User: The target is a phage tail fibre protein N-terminal domain-containing protein: MALKLQFTQQGLAACLDAQSKGLKAEITHMAFGDAAYNPSQNQTQLNNERERIEINDWQDGGQNMRMAGVFDGELEYAIREIGIFLSDGTLLGVYSQSGKTLGYRTPAVKVIQWFTLNLSALPTNSVTVVVGAENLNLVLDAEFIAAAASFLNTGAAIIKNAHWNMQLSERIRTMEGSL

The starting design is a 66-residue minibinder: DIEFDAEELYFEDEGNDTYFIQLRLTMKNYNPDKYPGMKSIIASVRFDKDGEILEVILMPDIKDLN

In silico complex, binder last:
Amino acid sequence: MALKLQFTQQGLAACLDAQSKGLKAEITHMAFGDAAYNPSQNQTQLNNERERIEINDWQDGGQNMRMAGVFDGELEYAIREIGIFLSDGTLLGVYSQSGKTLGYRTPAVKVIQWFTLNLSALPTNSVTVVVGAENLNLVLDAEFIAAAASFLNTGAAIIKNAHWNMQLSERIRTMEGSL
Amino acid sequence: DIEFDAEELYFEDEGNDTYFIQLRLTMKNYNPDKYPGMKSIIASVRFDKDGEILEVILMPDIKDLN
């Protein structure tokens, strides 16, 4: 599923200011946080930021721009908000949704987050991406992604059975203690 | 057909008969010539009490990037 960012007023203003000077606002960082909410245009920061990284790769898609960041830190948290930041620290956009978890980070689960930015919501030619010192060339294979999605859709019963097996196992342990 | 082994990484009962699971999907018959550097993928799945999938988020697994 493509994530639709809520752009901030300060981020849009920064893009307009750069454009007026013949420059581009530089997108440099991506962050995860663990708060779930519906973002506001007035937002200037994530509600509970847990991990921030330099963007590792990007692709120009014409009307869209794709960016990737690698989250490989040592914290453990539920991913519930995603922020995109400009080089001056300005929060450009936020994705979150009340009551929804997007993923889970542990030191053992290192995550590559791909993000698609729809450029039509921004001033013309007002933004670019600056990757950090390490460029991983993180190219997503669309056929691999589609195969995984197809497997999950056809395996819904497998997911249900795995969950119920864990619940059943706990119930059996409880029953053995009472017998 | 591409087959996957699924390993549960995280599970959360979100309430309101909604559940969240994070899986590592590893390709059983990995072909590095066809999918270089992409042996596994991280899948975050939201489903209801009947097992119906409500949302899927897929992320590449960094362990397979060489």

Where is the site?

Reply: It spans the target's strands and loops around residues 70–80 and 99–113, and a loop and helical stretch at 136–166. The starting design has no reliable placement there. All structures and outcomes here are unverified predictions from a structural model.

User: True or false: changing the binder's Glu14 to Leu weakens predicted binding relative to the starting design, our baseline.

Reply: False; predicted binding is roughly equal, so the baseline stands. Neither version docks convincingly, leaving this first-strand position without contacts to interpret.

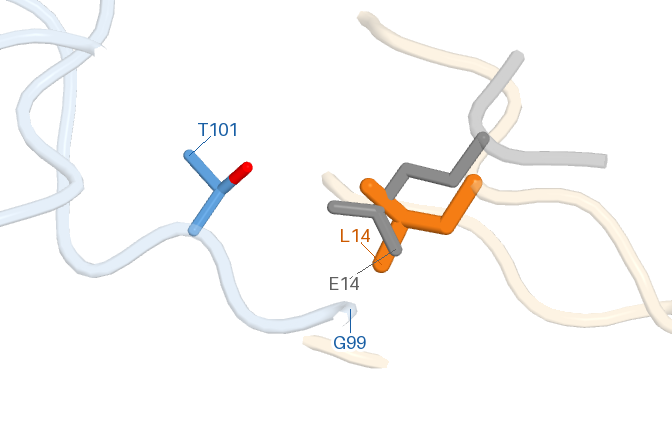
Glu14 to Leu near target Gly99 and Thr101, with the old side chain gray, the new one orange and target residues blue. The close-ups each come from a single predicted structure, whose polar contacts are dashed; some don't hold up in repeat predictions, and the text doesn't count them.

User: How does Ser44 to Asn compare with the baseline?

Reply: It outperforms it in predicted affinity and becomes the baseline. The binder gains a credible pose, with Asn44 on its third strand against target Leu102. The longer side chain may help seat that strand.

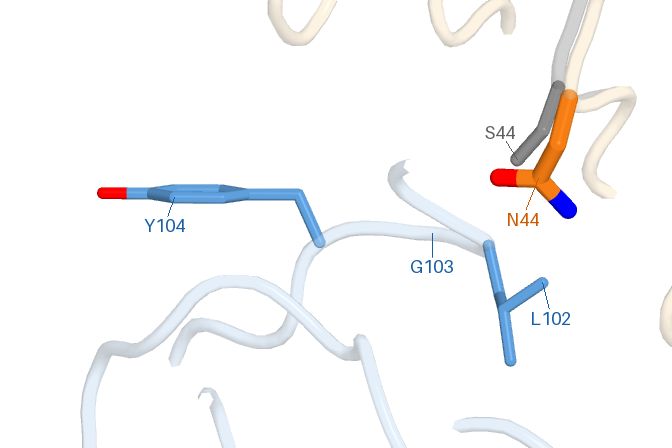
Ser44 to Asn near target Leu102, Gly103 and Tyr104.

User: Would Tyr35 to Leu raise or lower predicted binding?

Reply: Neither, by prediction, so Tyr35 stays. Both residues lie against target Asp141 and Phe144 from a binder loop. Leucine loses the hydrogen bond to target Glu143, which therefore seems dispensable.

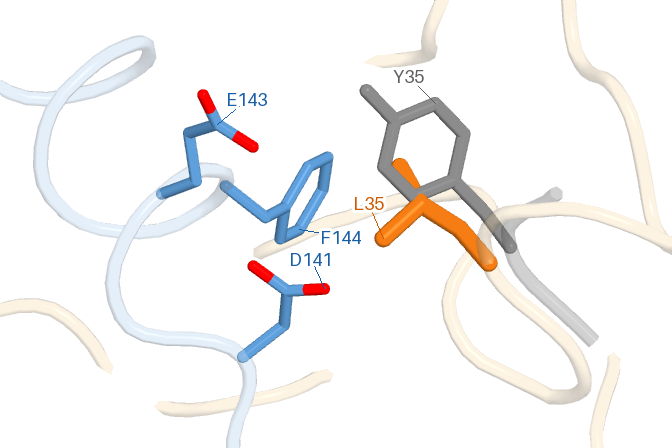
Tyr35 to Leu near target Asp141, Glu143 and Phe144.

User: True or false: the Val45 to Ala variant is predicted to bind less tightly than the baseline.

Reply: True, as modelled. Third-strand Val45 rests on target Leu152, whereas alanine keeps no steady contact, and binder Ile53 also loses Leu152. That helical leucine probably needs more nonpolar cover than a methyl group supplies.

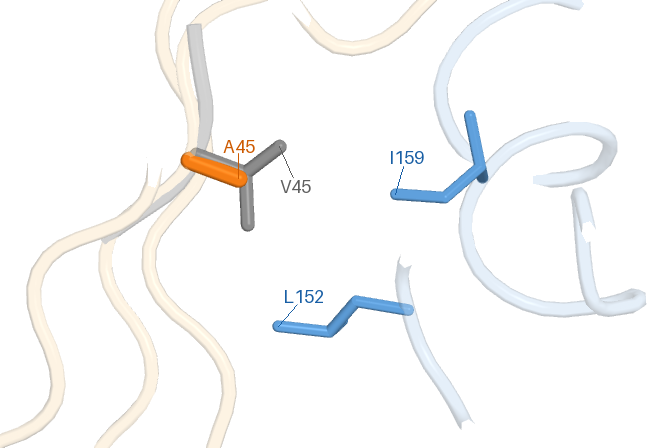
Val45 to Ala near target Leu152 and Ile159.

User: How does Tyr10 to Phe together with Met59 to Glu compare?

Reply: Its predicted affinity falls far short of the baseline. First-strand Tyr10 touches target Tyr104 and fourth-strand Met59 touches target Val111, but the variant has no dependable pose. Losing a hydroxyl or putting charge beside valine could be responsible; the pair cannot separate them.

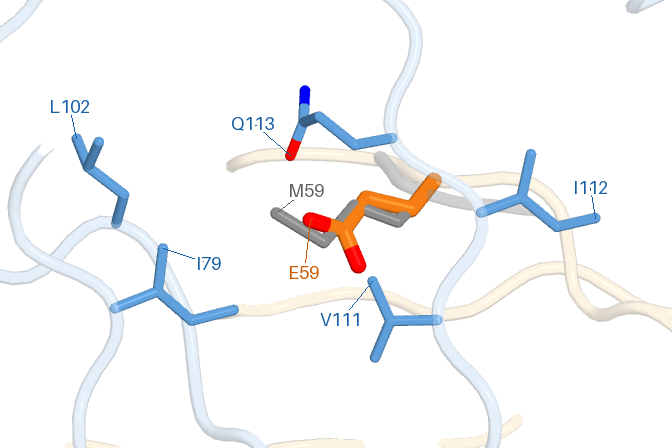
Met59 to Glu near target Ile79, Leu102, Val111, Ile112 and Gln113.

User: Would Ala6 to Phe be expected to raise or lower binding?

Reply: Predicted binding is about the same, so Ala6 stays. This first-strand alanine meets target Ile158, while phenylalanine only grazes target Phe151. The ring apparently finds no pocket to fill.

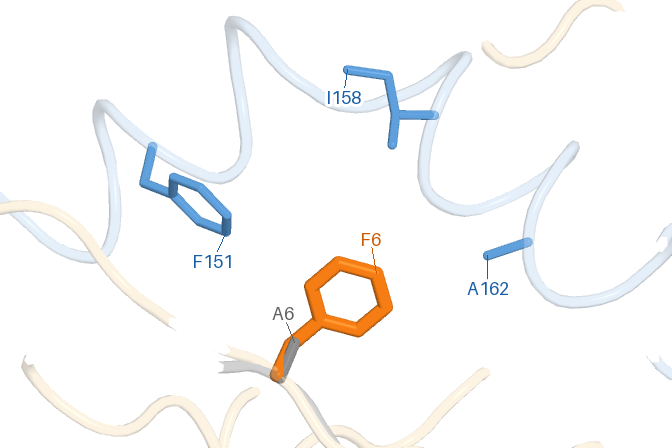
Ala6 to Phe near target Phe151, Ile158 and Ala162.

User: True or false: Phe47 to Trp weakens modelled binding.

Reply: True, according to the prediction. Third-strand Phe47 sits against target Ala162, and with tryptophan the placement becomes uncertain. The larger ring may not fit against the helix.

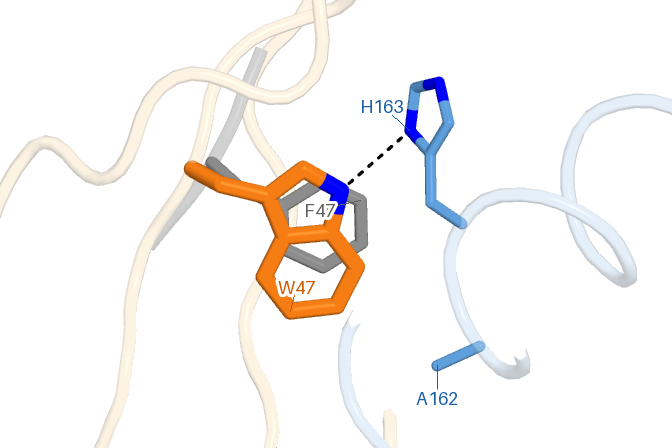
Phe47 to Trp near target Ala162 and His163.

User: How does Met27 to Gln compare?

Reply: It beats the baseline in computed affinity and is carried forward. Either residue touches target Phe144 from the second strand, so that contact does not explain the gain. Small adjustments may: binder Phe47 reaches target His163, binder Leu58 reaches target Ala148, and binder Met38 trades target Leu140 for Val139.

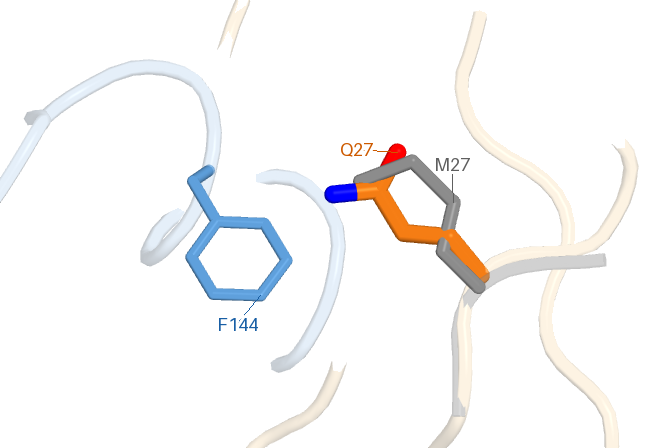
Met27 to Gln near target Phe144.

User: Is Ser40 to Met predicted to raise or lower binding?

Reply: Lower it, as modelled. Both residues merely brush target Phe144 from the third strand, so the added bulk buys little. Binder Leu9 and Pro60 lose target Val109 and Trp114 respectively, perhaps outweighing contacts gained elsewhere.

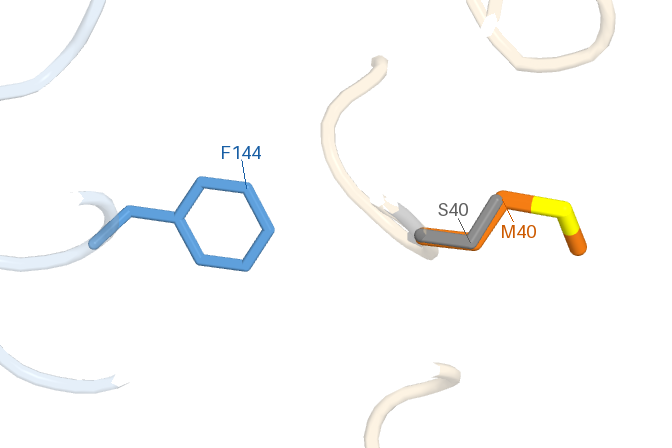
Ser40 to Met near target Phe144.

User: True or false: Tyr10 to Met is expected to weaken binding.

Reply: True, and the predicted loss is large. Tyrosine's packing against target Tyr104 gives way to an unreliable pose. A flexible chain seems a poor substitute, although whether the ring or its hydroxyl matters more remains open.

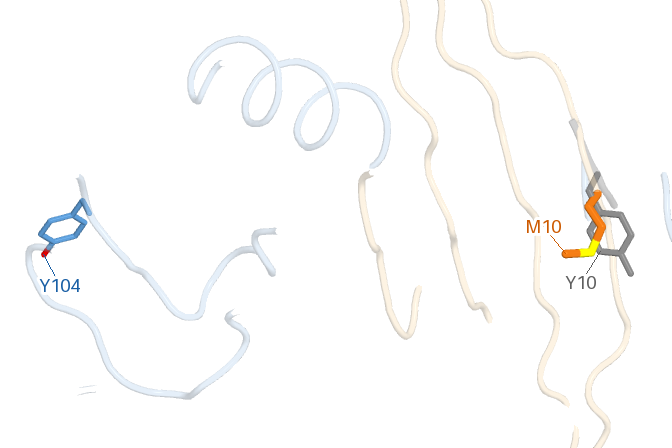
Tyr10 to Met near target Tyr104.

User: How does Leu9 to Phe compare?

Reply: It falls far below the baseline in modelled affinity. Both first-strand residues contact target Val109, but binder Asn44 loses target Leu102 and Gly103. The ring may prop the sheet away from that strand, despite a new hydrogen bond from binder Tyr10 to target Arg80.

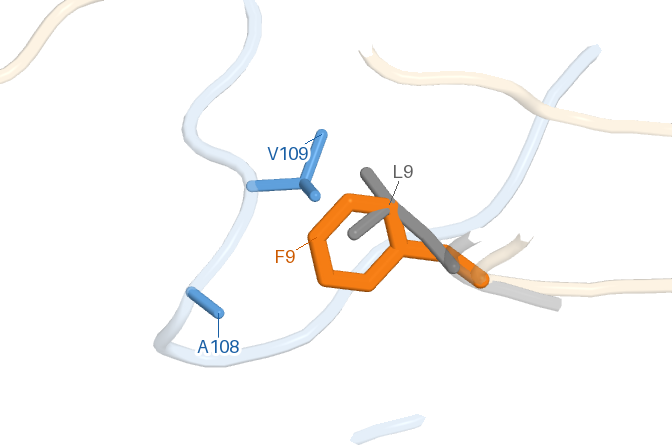
Leu9 to Phe near target Ala108 and Val109.

User: Would Gln22 to Trp raise or lower computed binding?

Reply: Lower it sharply, by prediction. Second-strand Gln22 lies against target Tyr104 and hydrogen-bonds to its backbone. Tryptophan leaves no trustworthy pose, plausibly because its rigid bulk cannot reproduce the amide's fit.

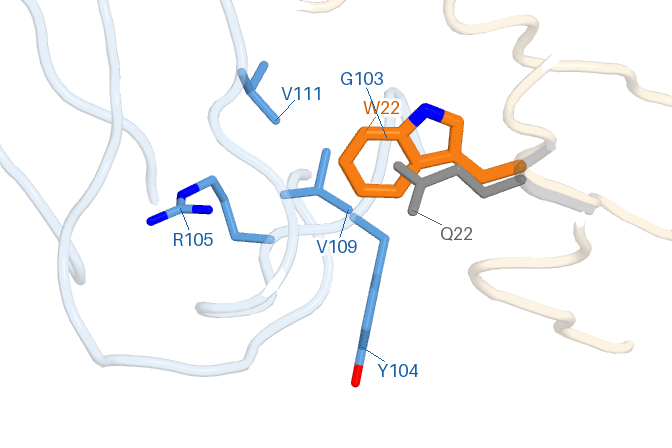
Gln22 to Trp near target Gly103, Tyr104, Arg105, Val109 and Val111.

User: True or false: Ile62 to Tyr weakens computed binding.

Reply: False; it is predicted to bind more tightly and becomes the baseline. This loop position keeps its backbone hydrogen bond with target Lys110 and its packing on Val70, Lys110 and Ile112, while giving up Val111. The broad ring may cover that surface better, though the contacts alone do not show why.

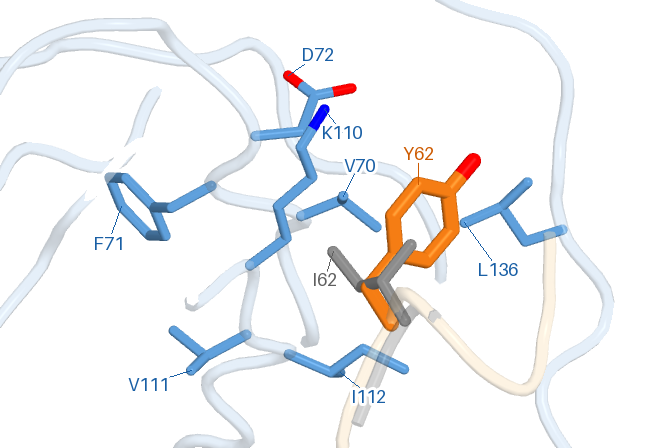
Ile62 to Tyr near target Val70, Lys110, Val111 and Ile112.

User: How does Ile57 to Met compare?

Reply: It falls short in predicted affinity. Fourth-strand Ile57 presses on target Leu102, whereas methionine only skims Leu102 and Met1. Binder Ile42 also loses target Val109 and Val111, and binder Leu9 loses Val109. A branched side chain probably holds this nonpolar cluster together better.

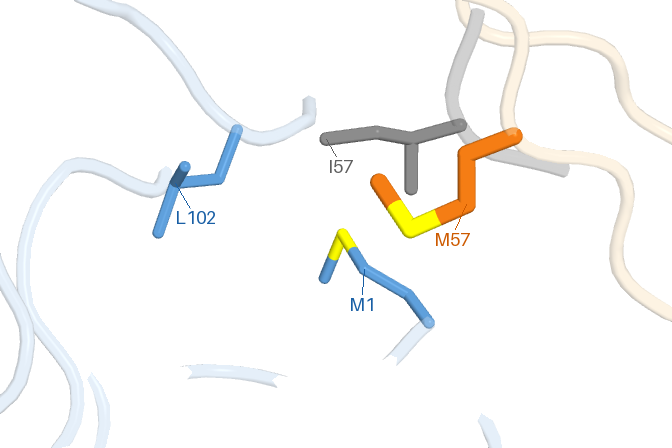
Ile57 to Met near target Met1 and Leu102.

User: Would Glu12 to Arg be expected to raise or lower binding?

Reply: Lower it, the model predicts. First-strand Glu12 forms a salt bridge with target Arg80 and a hydrogen bond to target Thr101. Arginine pairs with target Glu76 instead, the pose shifts, and binder Tyr10 leaves target Tyr104. The new charge pair seems to come at the expense of a better alignment.

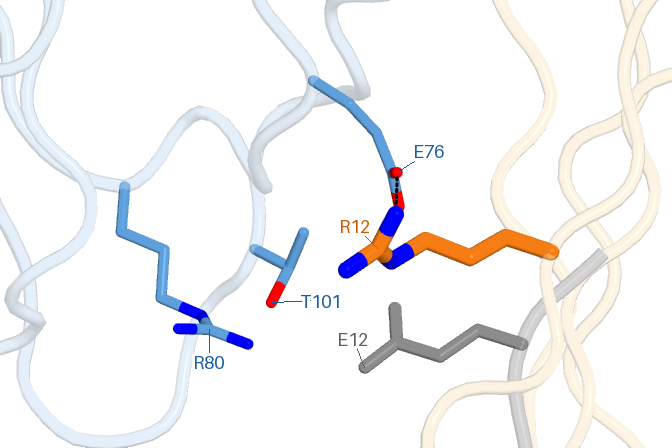
Glu12 to Arg near target Glu76, Arg80 and Thr101.

User: True or false: Glu14 to Leu together with Pro60 to Lys is expected to weaken binding.

Reply: False; predicted binding is far tighter, and both are kept. Leu14 gives up glutamate's hydrogen bond to the backbone of target Thr101 and only lightly touches Gly99 and Thr101. Fourth-strand Lys60 retains proline's packing and backbone hydrogen bond with target Ile112. It loses target Trp114 but reaches Leu138 and Leu140 and hydrogen-bonds to the backbone of Val139.

That reach makes lysine a plausible contributor, but neither substitution is isolated on this baseline. The earlier neutral result for Leu14 comes from a design without a settled pose.

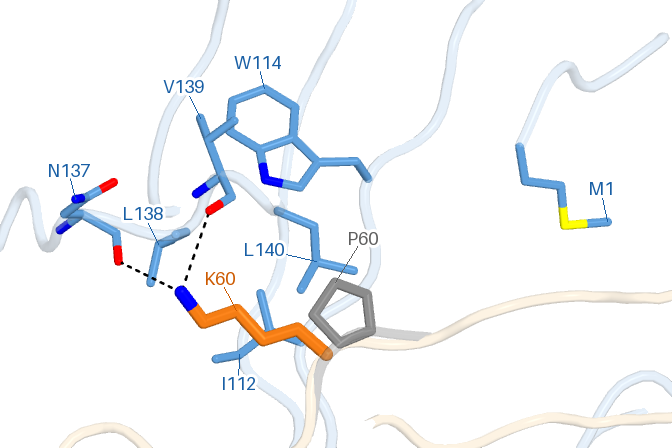
Pro60 to Lys near target Ile112, Trp114, Leu138, Val139 and Leu140.

User: Which design is best overall?

Reply: The one combining Ser44 to Asn, Met27 to Gln, Ile62 to Tyr, Glu14 to Leu and Pro60 to Lys. It has a confidently modelled interface and far better predicted binding than the start: DIEFDAEELYFEDLGNDTYFIQLRLTQKNYNPDKYPGMKSIIANVRFDKDGEILEVILMKDYKDLN

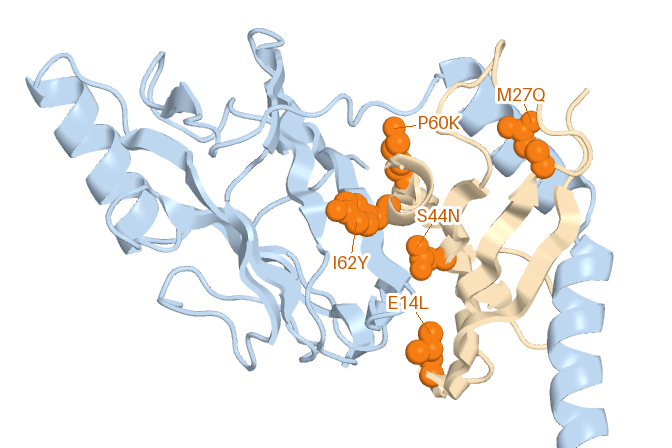
The final complex, with the target pale blue, the binder pale orange and side chains that differ from the start as orange spheres.

User: What does this target want from a binder?

Reply: The predictions favor well-fitted nonpolar side chains with a few polar anchors. On the target's helical face, binder Phe4 and Ile41 cover Phe144 and Ala148, binder Val45 and its neighbors cover Leu152, and binder Phe47 meets Ile159 and His163.

Along the target's strands, they favor branched Leu9 and Ile57 against target Val109 and Leu102 respectively, with binder Asn44 also at Leu102. Binder Tyr10 and Gln22 supply a ring and an amide at target Tyr104, and acidic Glu12 pairs with target Arg80. Binder Lys60 and Tyr62 combine backbone hydrogen bonds with packing around target Ile112, and lysine's length reaches the target's 138–140 loop.

They disfavor larger aromatics at binder positions 9, 22 and 47, methionine at 10, 40 and 57, shrinking Val45, and reversing the charge at 12.